Biochemist: Our target is phosphoribosylanthranilate isomerase from Micromonosporaceae, a tryptophan-biosynthesis enzyme, possibly shown here as a single domain. The binder is an 87-residue minibinder. Everything we say about structure and binding is computed, not measured.
Target sequence: MTTKTVKVDRVRSAAEAASLEAHGADIIGVCIDPDPRFADDRTITVETAVEIRKALRGTPLALAMNLHADPADVLRVVAAVGVEWVQTITTAIPPHPVRLALRGAGIGIIYASIDISHDDDPSWVFSRYDAEPDINAAMFQVEVLTEYANSWAFLRDSSPEYEEEFQIEDLDELAQSRPVLTSLDVSPDNLDEILARLPHVRGLSMTLGEQPTRGDVRFHALPRILQVLEALQ
Starting binder sequence: SRTELYELEGVSKVQALRRFREIASDVPFAERRAALRALAERLYELDDPALRVTFRIVGGRLRARLRGRDAYGFERDIEVDLDLELP

The predicted pose of the binder on its target:
């Protein structure tokens, strides 16, 4: 069995980060953007992100932040926290100068919040990124069938009835040429099947949230995430 | 001529696309998918969780108007002809 990356996003405290690390999370994600259009109860300060960085003993940190800014300001925040990656908060592609500055600093970009609906054409999922120079993607995070609470069961049982629907094989094929983390309704009960049917995905992403605050991201409560991490061990 | 208007306020891109799918549910799949792609490409010019989206049907043809902020925070007002005839 190939080793899969498990990334947990919207971590908001040092204690939470330490617990997730102890349970085997491979990447911790935090969000610092206070923009009221996107902020919620799990948006943190730079100071709290630094505290989380210090609490982690070896787990890499990804920083979701506003990337539509002066490259020097982006790099200053990145340096203050000490992260391996920055992450998009929406599907907006960072300006070219920001992408170049991050590459020059050795900081990867995670392109997140990429929505896939049940009837989307697989060929257009990454077309915007393929059209841009110097995209410099470290990983892509795709949000699969967020309109369905039982997204995996839909993909497995309903989608095959219609060849026009987005298929499990389409997701796996997309992952063959790109490092993809997928966000599904993962649980201990479906984890093994998900991983067996998606051999080319890099891994899983799970976003913390007790209540949905966005329609384009799947949220998981902390107990569910911990159960999944335990099942992976 | 038949005219219908669907106004959405405070919606995400995903919610706008979902509403389009509902409006166009009786359209053959290939045509609906092509129009969906065209709509989605214009929606991704915007970066606003609280869009204002208008779907207008005039003479059986569907058009969309997309209003919201782009990634730099500038207000945008985008007209999309979806080249789609509703039954």
């Amino acid at each position: 069995m190939t080793t899969k990356t498990v990334k947990v996003d919207r971590v908001r405290s040092a204690a939470e980060a330490a617990s997730l690390e102890a349970h085997g999370a491979d990447i911790i994600g935090v969000c610092i953007d206070p923009d009221p259009r996107f902020a919620d109860d799990r948006t943190i300060t730079v100071e709290t992100a630094v505290e989380i960085r210090k609490a982690l003993r070896g787990t890499p940190l990804a920083l979701a932040m506003n990337l539509h800014a002066d490259p020097a300001d982006v790099l200053r925040v990145v340096a203050a926290v000490g992260v391996e990656w920055v992450q998009t908060i929406t599907t907006a592609i960072p300006p070219h100068p920001v992408r170049l500055a991050l590459r020059g600093a050795g900081i990867g970009i995670i392109y997140a919040s990429i929505d896939i609906s049940h009837d989307d054409d697989p060929s257009w999922v990454f077309s915007r990124y393929d059209a841009e120079p110097d995209i410099n993607a470290a990983m892509f995070q795709v949000e699969v069938l967020t309109e369905y609470a039982n997204s995996w069961a839909f993909l497995r049982d309903s989608s095959p009835e219609y060849e026009e629907e987005f298929q499990i094989e389409d997701l796996d094929e997309l992952a063959q040429s790109r490092p993809v983390l997928t966000s599904l309704d993962v649980s201990p009960d479906n984890l093994d099947e998900i991983l067996a049917r998606l051999p080319h995905v890099r891994g899983l992403s799970m976003t913390l949230g007790e209540q949905p605050t966005r329609g384009d991201v799947r949220f998981h409560a902390l107990p569910r995430i911990l159960q999944v991490l335990e099942a992976l061990q | 001529s038949r005219t219908e208007l669907y106004e959405l306020e405070g919606v995400s891109k995903v919610q706008a696309l979902r509403r389009f799918r509902e409006i166009a549910s009786d359209v053959p799949f290939a045509e609906r998918r092509a129009a969906l792609r065209a709509l989605a490409e214009r929606l991704y010019e915007l970066d606003d969780p609280a869009l204002r989206v208008t779907f207008r049907i005039v003479g059986g043809r569907l058009r969309a108007r997309l209003r919201g902020r782009d990634a730099y925070g500038f207000e945008r007002d985008i007209e999309v002809d979806l080249d789609l005839e509703l039954p």
How does this starting design sit?

Structural biologist: Mostly through two helices, against a target surface rich in acids. In the model, binder R21 forms salt bridges with target D119 and D120, and binder R32 forms one with D119. Binder F29 lies against target E164, and binder R37 against target W124. Binder Y44 covers target T91 and R128. Beyond the helices, binder D47 hydrogen-bonds to target T90, binder P49 sits on target R37 and F38, and binder A71 and Y72 reach target H68.

Biochemist: Take Y44N+D48W, one swap late in helix 2 and one in the loop after it. Does the pair improve or worsen binding to the target?

Structural biologist: It worsens it, and by a lot, in the prediction. Y44 touches target T91 and R128, while D48 only grazes target R37 and F38. With N44 and W48, the model finds no dependable placement for the binder. Losing the aromatic ring at 44 may hurt, but the two swaps can't be separated. The working design stays as it is.

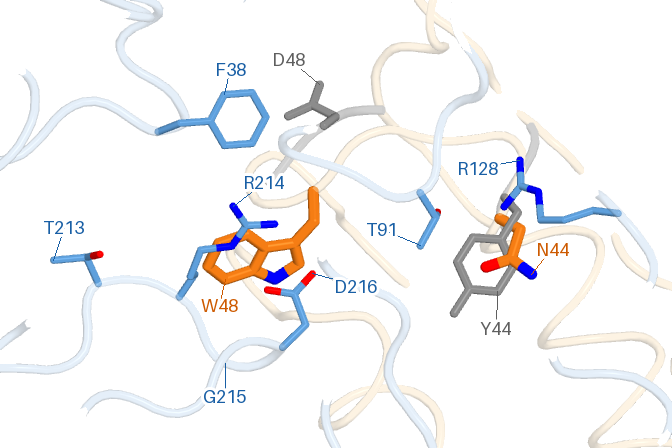
Close-up of Y44N and D48W, with the old side chains gray, the new ones orange and target residues including F38, T91, R128 and D216 blue. Each close-up shows one of several predicted models, with close polar atoms joined by dashes; some don't hold up in repeat predictions, and the text doesn't count them.

Biochemist: Next is K13R, in helix 1. What does it do to the binder's affinity for the target?

Structural biologist: Predicted affinity increases, by a large margin. K13 has only a slight contact with target T91, whereas R13 forms a salt bridge with target D115. Both side chains are positive, so the likely advantage is arginine's larger, differently shaped group finding the acid. This is a single swap, so the gain belongs to it. The working design now carries R13.

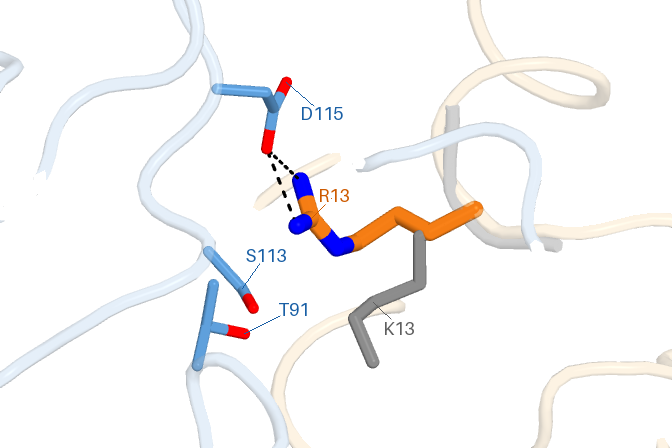
Close-up of K13R, with target residues T91, S113 and D115.

Biochemist: Now D47N+P49K+D70L+Y72M, all in or near the loops. Would the binder bind better or worse?

Structural biologist: Far worse, according to the prediction. In the working design, D47 hydrogen-bonds to target T90, P49 covers target R37 and F38, and Y72 lies on target H68 and P95. D70 has no steady contact. The mutant has no trustworthy placement, so its new contacts can't be read. K49 would put a positive charge near the target's own R37, a plausible problem, but four swaps share the blame. None is kept.

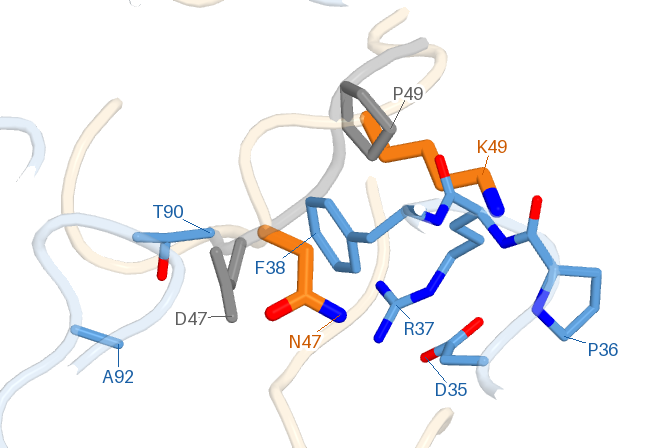
Close-up of D47N and P49K, with the mutant laid onto the earlier design's pose and target residues including R37, F38, T90 and A92.

Biochemist: Two hydrophobic side chains get trimmed in V14A+L36A. Does that compromise binding relative to the working design?

Structural biologist: No, the mutant is predicted to match it. V14 sits against target D115 and D216, and A14 keeps only D216. L36 lightly touches target D119, D120 and W124, and A36 loses that. Meanwhile R13 gains a hydrogen bond to target T91, which may offset some of the loss. A tie changes nothing, so V14 and L36 stay.

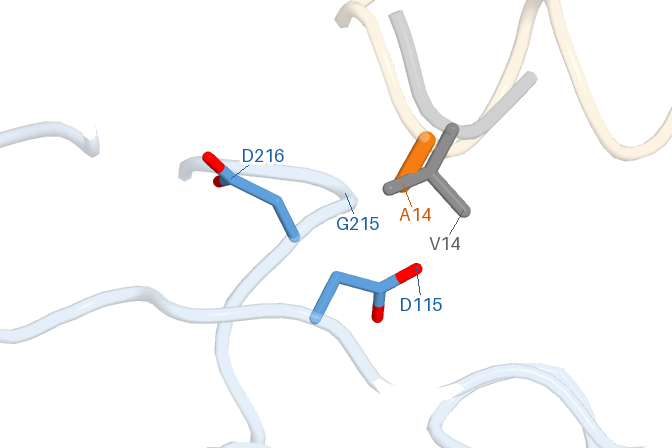
Close-up of V14A, with target residues D115, G215 and D216.

Biochemist: R37L swaps a charged side chain in helix 2 for a greasy one. Does it improve, impair or maintain binding?

Structural biologist: It likely impairs it, severely. Both R37 and L37 rest on target W124, so that contact survives. What disappears lies elsewhere: R13's salt bridge with target D115, R21's hydrogen bond to S117 and R33's to the backbone of D119. Removing a positive charge facing so acidic a surface probably costs something, although binder R37 shows no salt bridge of its own. The swap stands alone, so the loss is its doing. R37 stays.

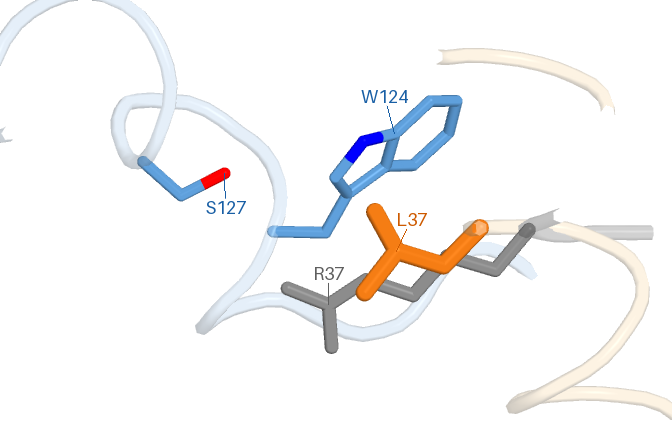
Close-up of R37L, with target residues W124 and S127.

Biochemist: L36A returns, this time with D77E in strand 4. Does L36A+D77E improve or worsen binding?

Structural biologist: It improves it, in the prediction. The contacts don't really say why. L36 gives up its faint touches on target D119, D120 and W124, and neither D77 nor E77 reaches the target. Elsewhere, S12 now meets target G215, and R33 shifts from D121 and the backbone of D119 to lying against D119. Credit stays with the pair. Both swaps join the working design.

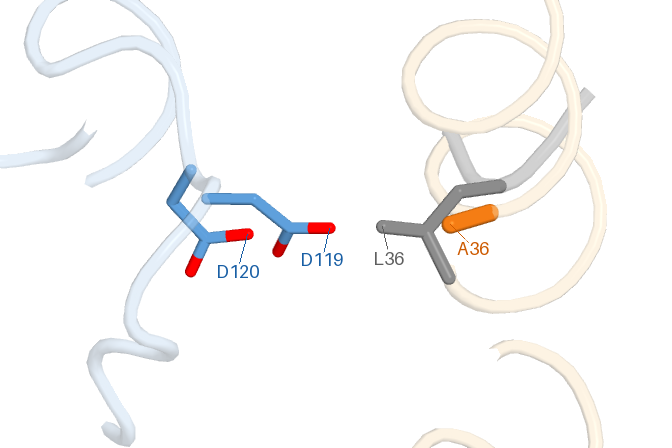
Close-up of L36A, with target residues D119 and D120.

Biochemist: What about R13M+A71V? How does affinity change?

Structural biologist: Predicted affinity decreases. R13 has its salt bridge with target D115, while M13 has only a faint contact with T91. A71 rests on target H68, and V71 loses that. An uncharged methionine can't pair with an acid, which probably matters, but the two swaps come together. The working design keeps R13 and A71.

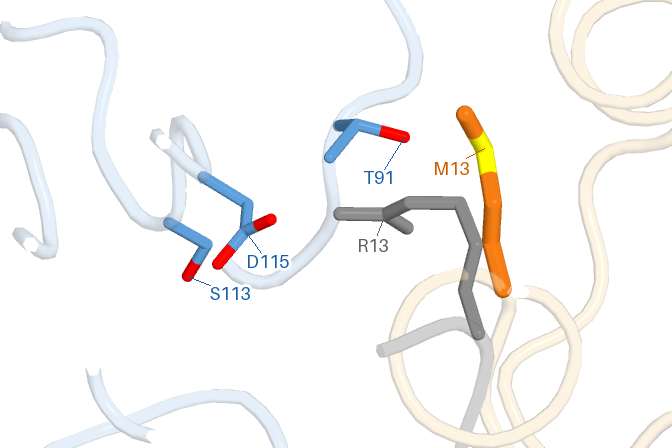
Close-up of R13M, with target residues T91, S113 and D115.

Biochemist: A71V comes back in T3N+R18F+A40R+A71V. Would this mutant bind better or worse?

Structural biologist: Better, by prediction. R18 hydrogen-bonds to the backbone of target E147, and F18 instead lies against E147 and Y148, where an aromatic ring plausibly suits the tyrosine. A40 touches nothing, while R40 forms salt bridges with target D115 and D120. V71 keeps the contact with target H68 this time, and position 3 stays clear of the target. S12 also gains a hydrogen bond to the backbone of G215, and V14 a contact with E147. The four swaps share the credit, and all enter the working design.

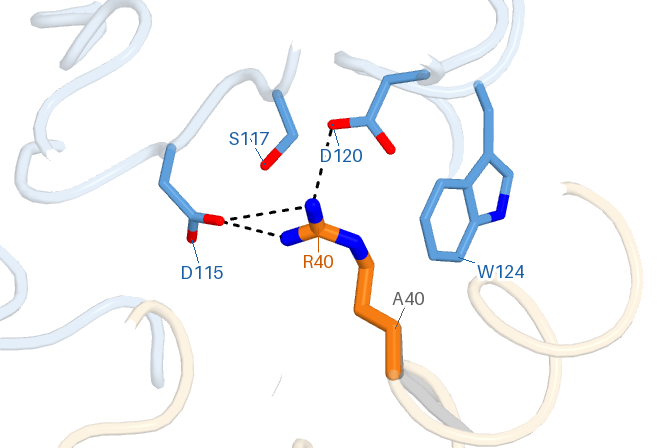
Close-up of A40R, with target residues D115, S117, D120 and W124.

Biochemist: Then R13A+R33Q+E41V+P49A. Does it compromise binding relative to the working design?

Structural biologist: Yes, badly, as predicted. R13 holds target D115 and T91, R33 lies against D119, and P49 covers target R37 and F38. E41 has no steady contact. The mutant can't be placed with confidence. It sheds two positive charges facing an acidic surface, a likely part of the trouble, though nothing here isolates them. All four originals stay.

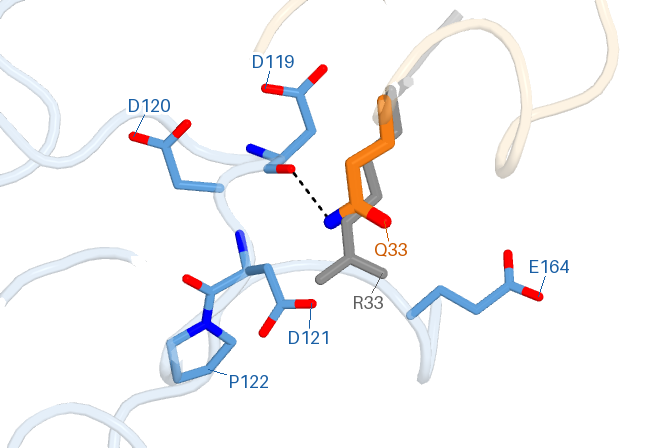
Close-up of R33Q, with target residues D119, D120, D121, P122 and E164.

Biochemist: R69 sits near the target's R37, positive beside positive. Does E41Q+R69E improve, impair or maintain binding?

Structural biologist: It likely maintains it. E69 turns that like-charge neighbor into a salt bridge with target R37, yet the prediction barely moves. Position 41 touches nothing before or after. So a sensible new charge pair brings no visible gain here, and the working design is unchanged.

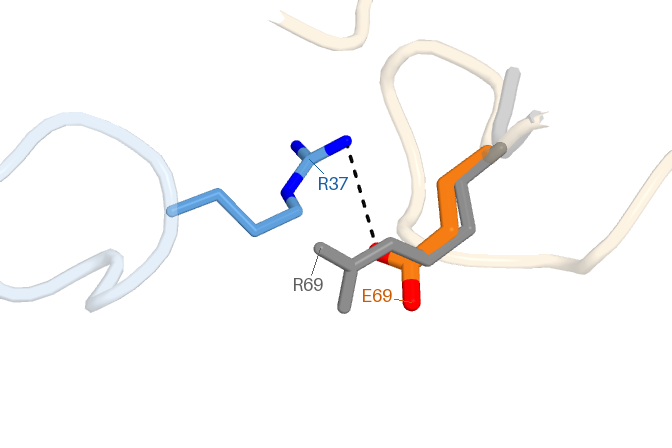
Close-up of R69E, with target residue R37.

Biochemist: F29R+R40K+E41H+P49V changes three helix 2 positions and one in the loop. Better or worse for binding?

Structural biologist: Much worse, in the prediction. F29 lies against target D119, E164 and E165, R40 pairs with D115 and D120, and P49 covers target R37 and F38. E41 is idle. The mutant has no reliable placement, so the cause stays open among the four. Nothing is carried forward.

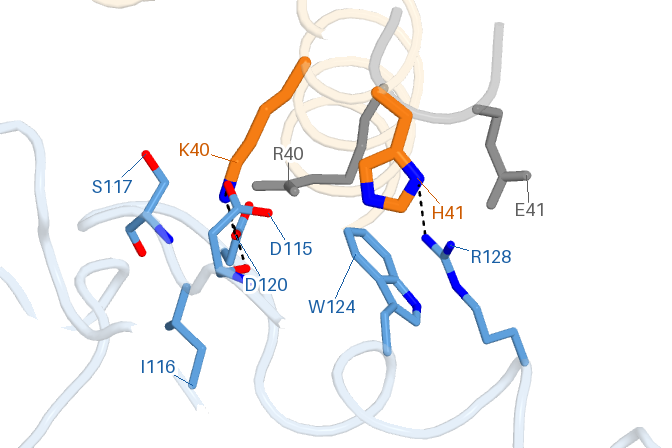
Close-up of R40K and E41H, with target residues including D115, D120, W124 and R128.

Biochemist: R13S+V14A+F29Y+V71A makes milder changes. What happens to affinity?

Structural biologist: Predicted affinity drops sharply. S13 makes no steady contact, so the links to target D115 and T91 are gone. A14 keeps only slight touches on D115 and T146. Y29 still meets D119 and E164 but not E165, and A71 still rests on H68. S12, F18 and R21 each lose a contact too. The missing charge at 13 is a reasonable suspect, not an isolated one. The working design holds.

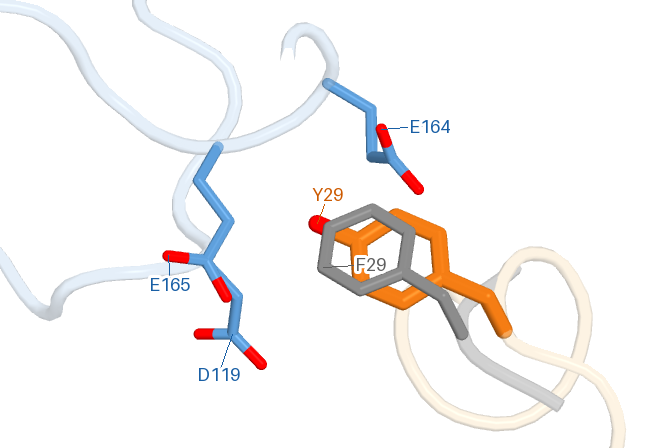
Close-up of F29Y, with target residues D119, E164 and E165.

Biochemist: R13A+F29R+Y44F+V71P puts an arginine at 29, beside those glutamates. Would it bind better or worse?

Structural biologist: Far worse, as modelled, even though R29 does form salt bridges with target E164 and E165. F44 still covers R128 and also touches T91, and P71 stays on H68 and adds A92. But A13 loses D115 and T91, and S12, V14 and F18 each lose a contact. The new charge pairs evidently don't make up for the rest. No swap is kept.

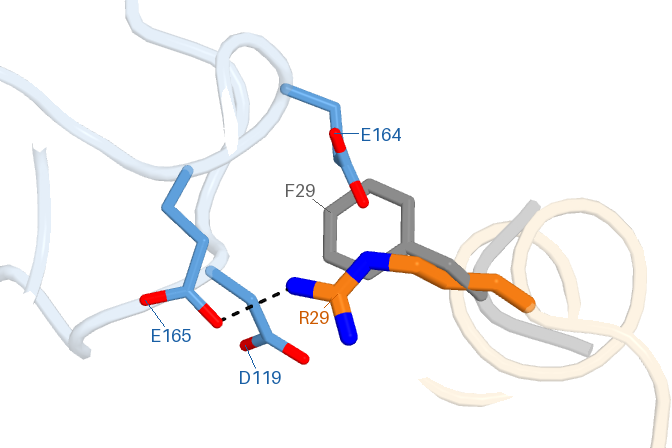
Close-up of F29R, with target residues D119, E164 and E165.

Biochemist: R40N alone, then. Does losing that arginine compromise binding?

Structural biologist: No, it's predicted to match the working design. N40 loses the salt bridges with target D115 and D120, and V14 loses its contact with E147, yet the outcome hardly shifts. R40's charge pairs therefore seem to add little by themselves. R40 stays, since a tie replaces nothing.

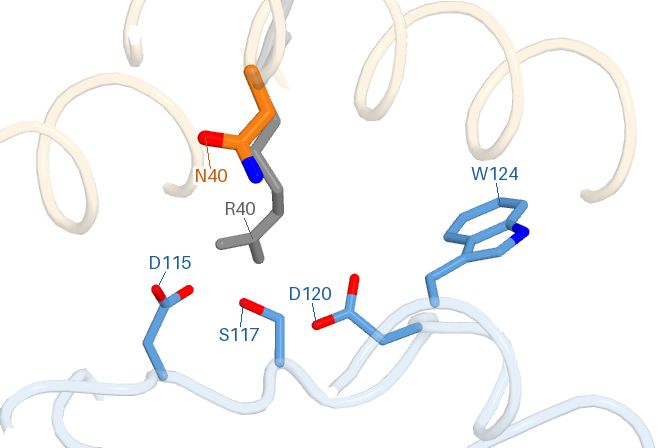
Close-up of R40N, with target residues D115, S117, D120 and W124.

Biochemist: And A36S, a small polar side chain for a small nonpolar one. Does it improve, impair or maintain binding?

Structural biologist: It likely maintains it. A36 and S36 both make only a slight contact with target D119, so there is little to change. A36 stays.

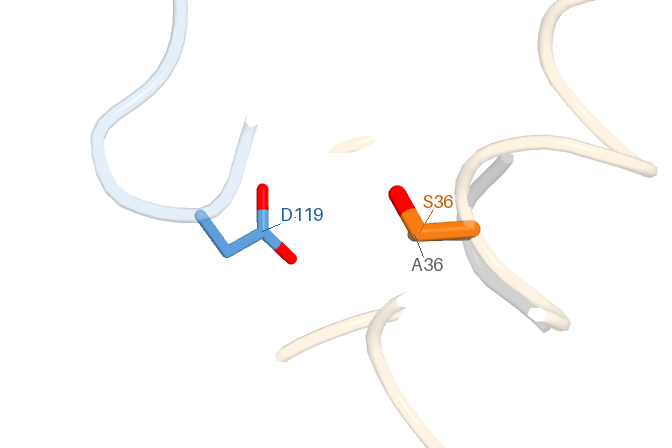
Close-up of A36S, with target residue D119.

Biochemist: So which design ends up best?

Structural biologist: The one with T3N+K13R+R18F+L36A+A40R+A71V+D77E relative to the start. It is predicted to bind far better than the starting design, and its modelled interface is confident.
Final binder sequence: SRNELYELEGVSRVQALFRFREIASDVPFAERRAAARALRERLYELDDPALRVTFRIVGGRLRARLRGRDVYGFEREIEVDLDLELP

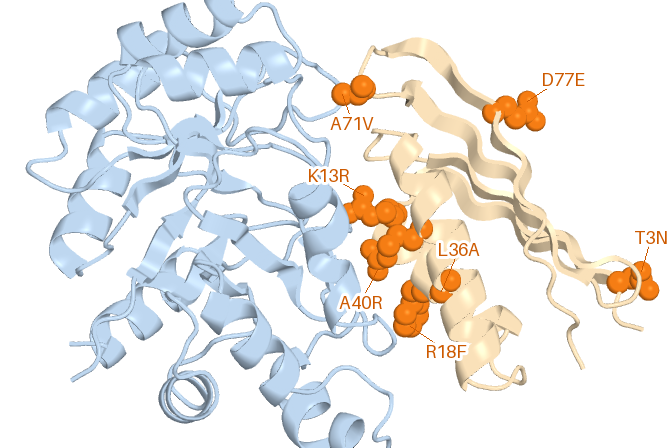
The whole final complex, with the target pale blue, the binder pale orange and the side chains that differ from the start shown as orange spheres.

Biochemist: What does this target want from a binder?

Structural biologist: The predictions favor arginine at 13, facing target D115 and T91. Lysine is much weaker there, and every mutant with methionine, alanine or serine loses ground, though always alongside other swaps. They also favor arginine at 37 over leucine, on that swap's own evidence. R21, which meets target S117, D119 and D120, looks important but is never varied.

Phenylalanine at 29 seems worth keeping, since tyrosine and arginine appear only in failing groups. The same caution covers an aromatic at 44, D47 and P49. F18 and a small hydrophobic at 71 suit the winning combination, but neither is proven alone.

Positions 36 and 40 look forgiving: serine at 36 and asparagine at 40 each come out level. What to avoid is giving up the arginines at 13 and 37, or assuming that any new salt bridge pays. R69E and F29R both form one, and neither mutant is predicted to gain.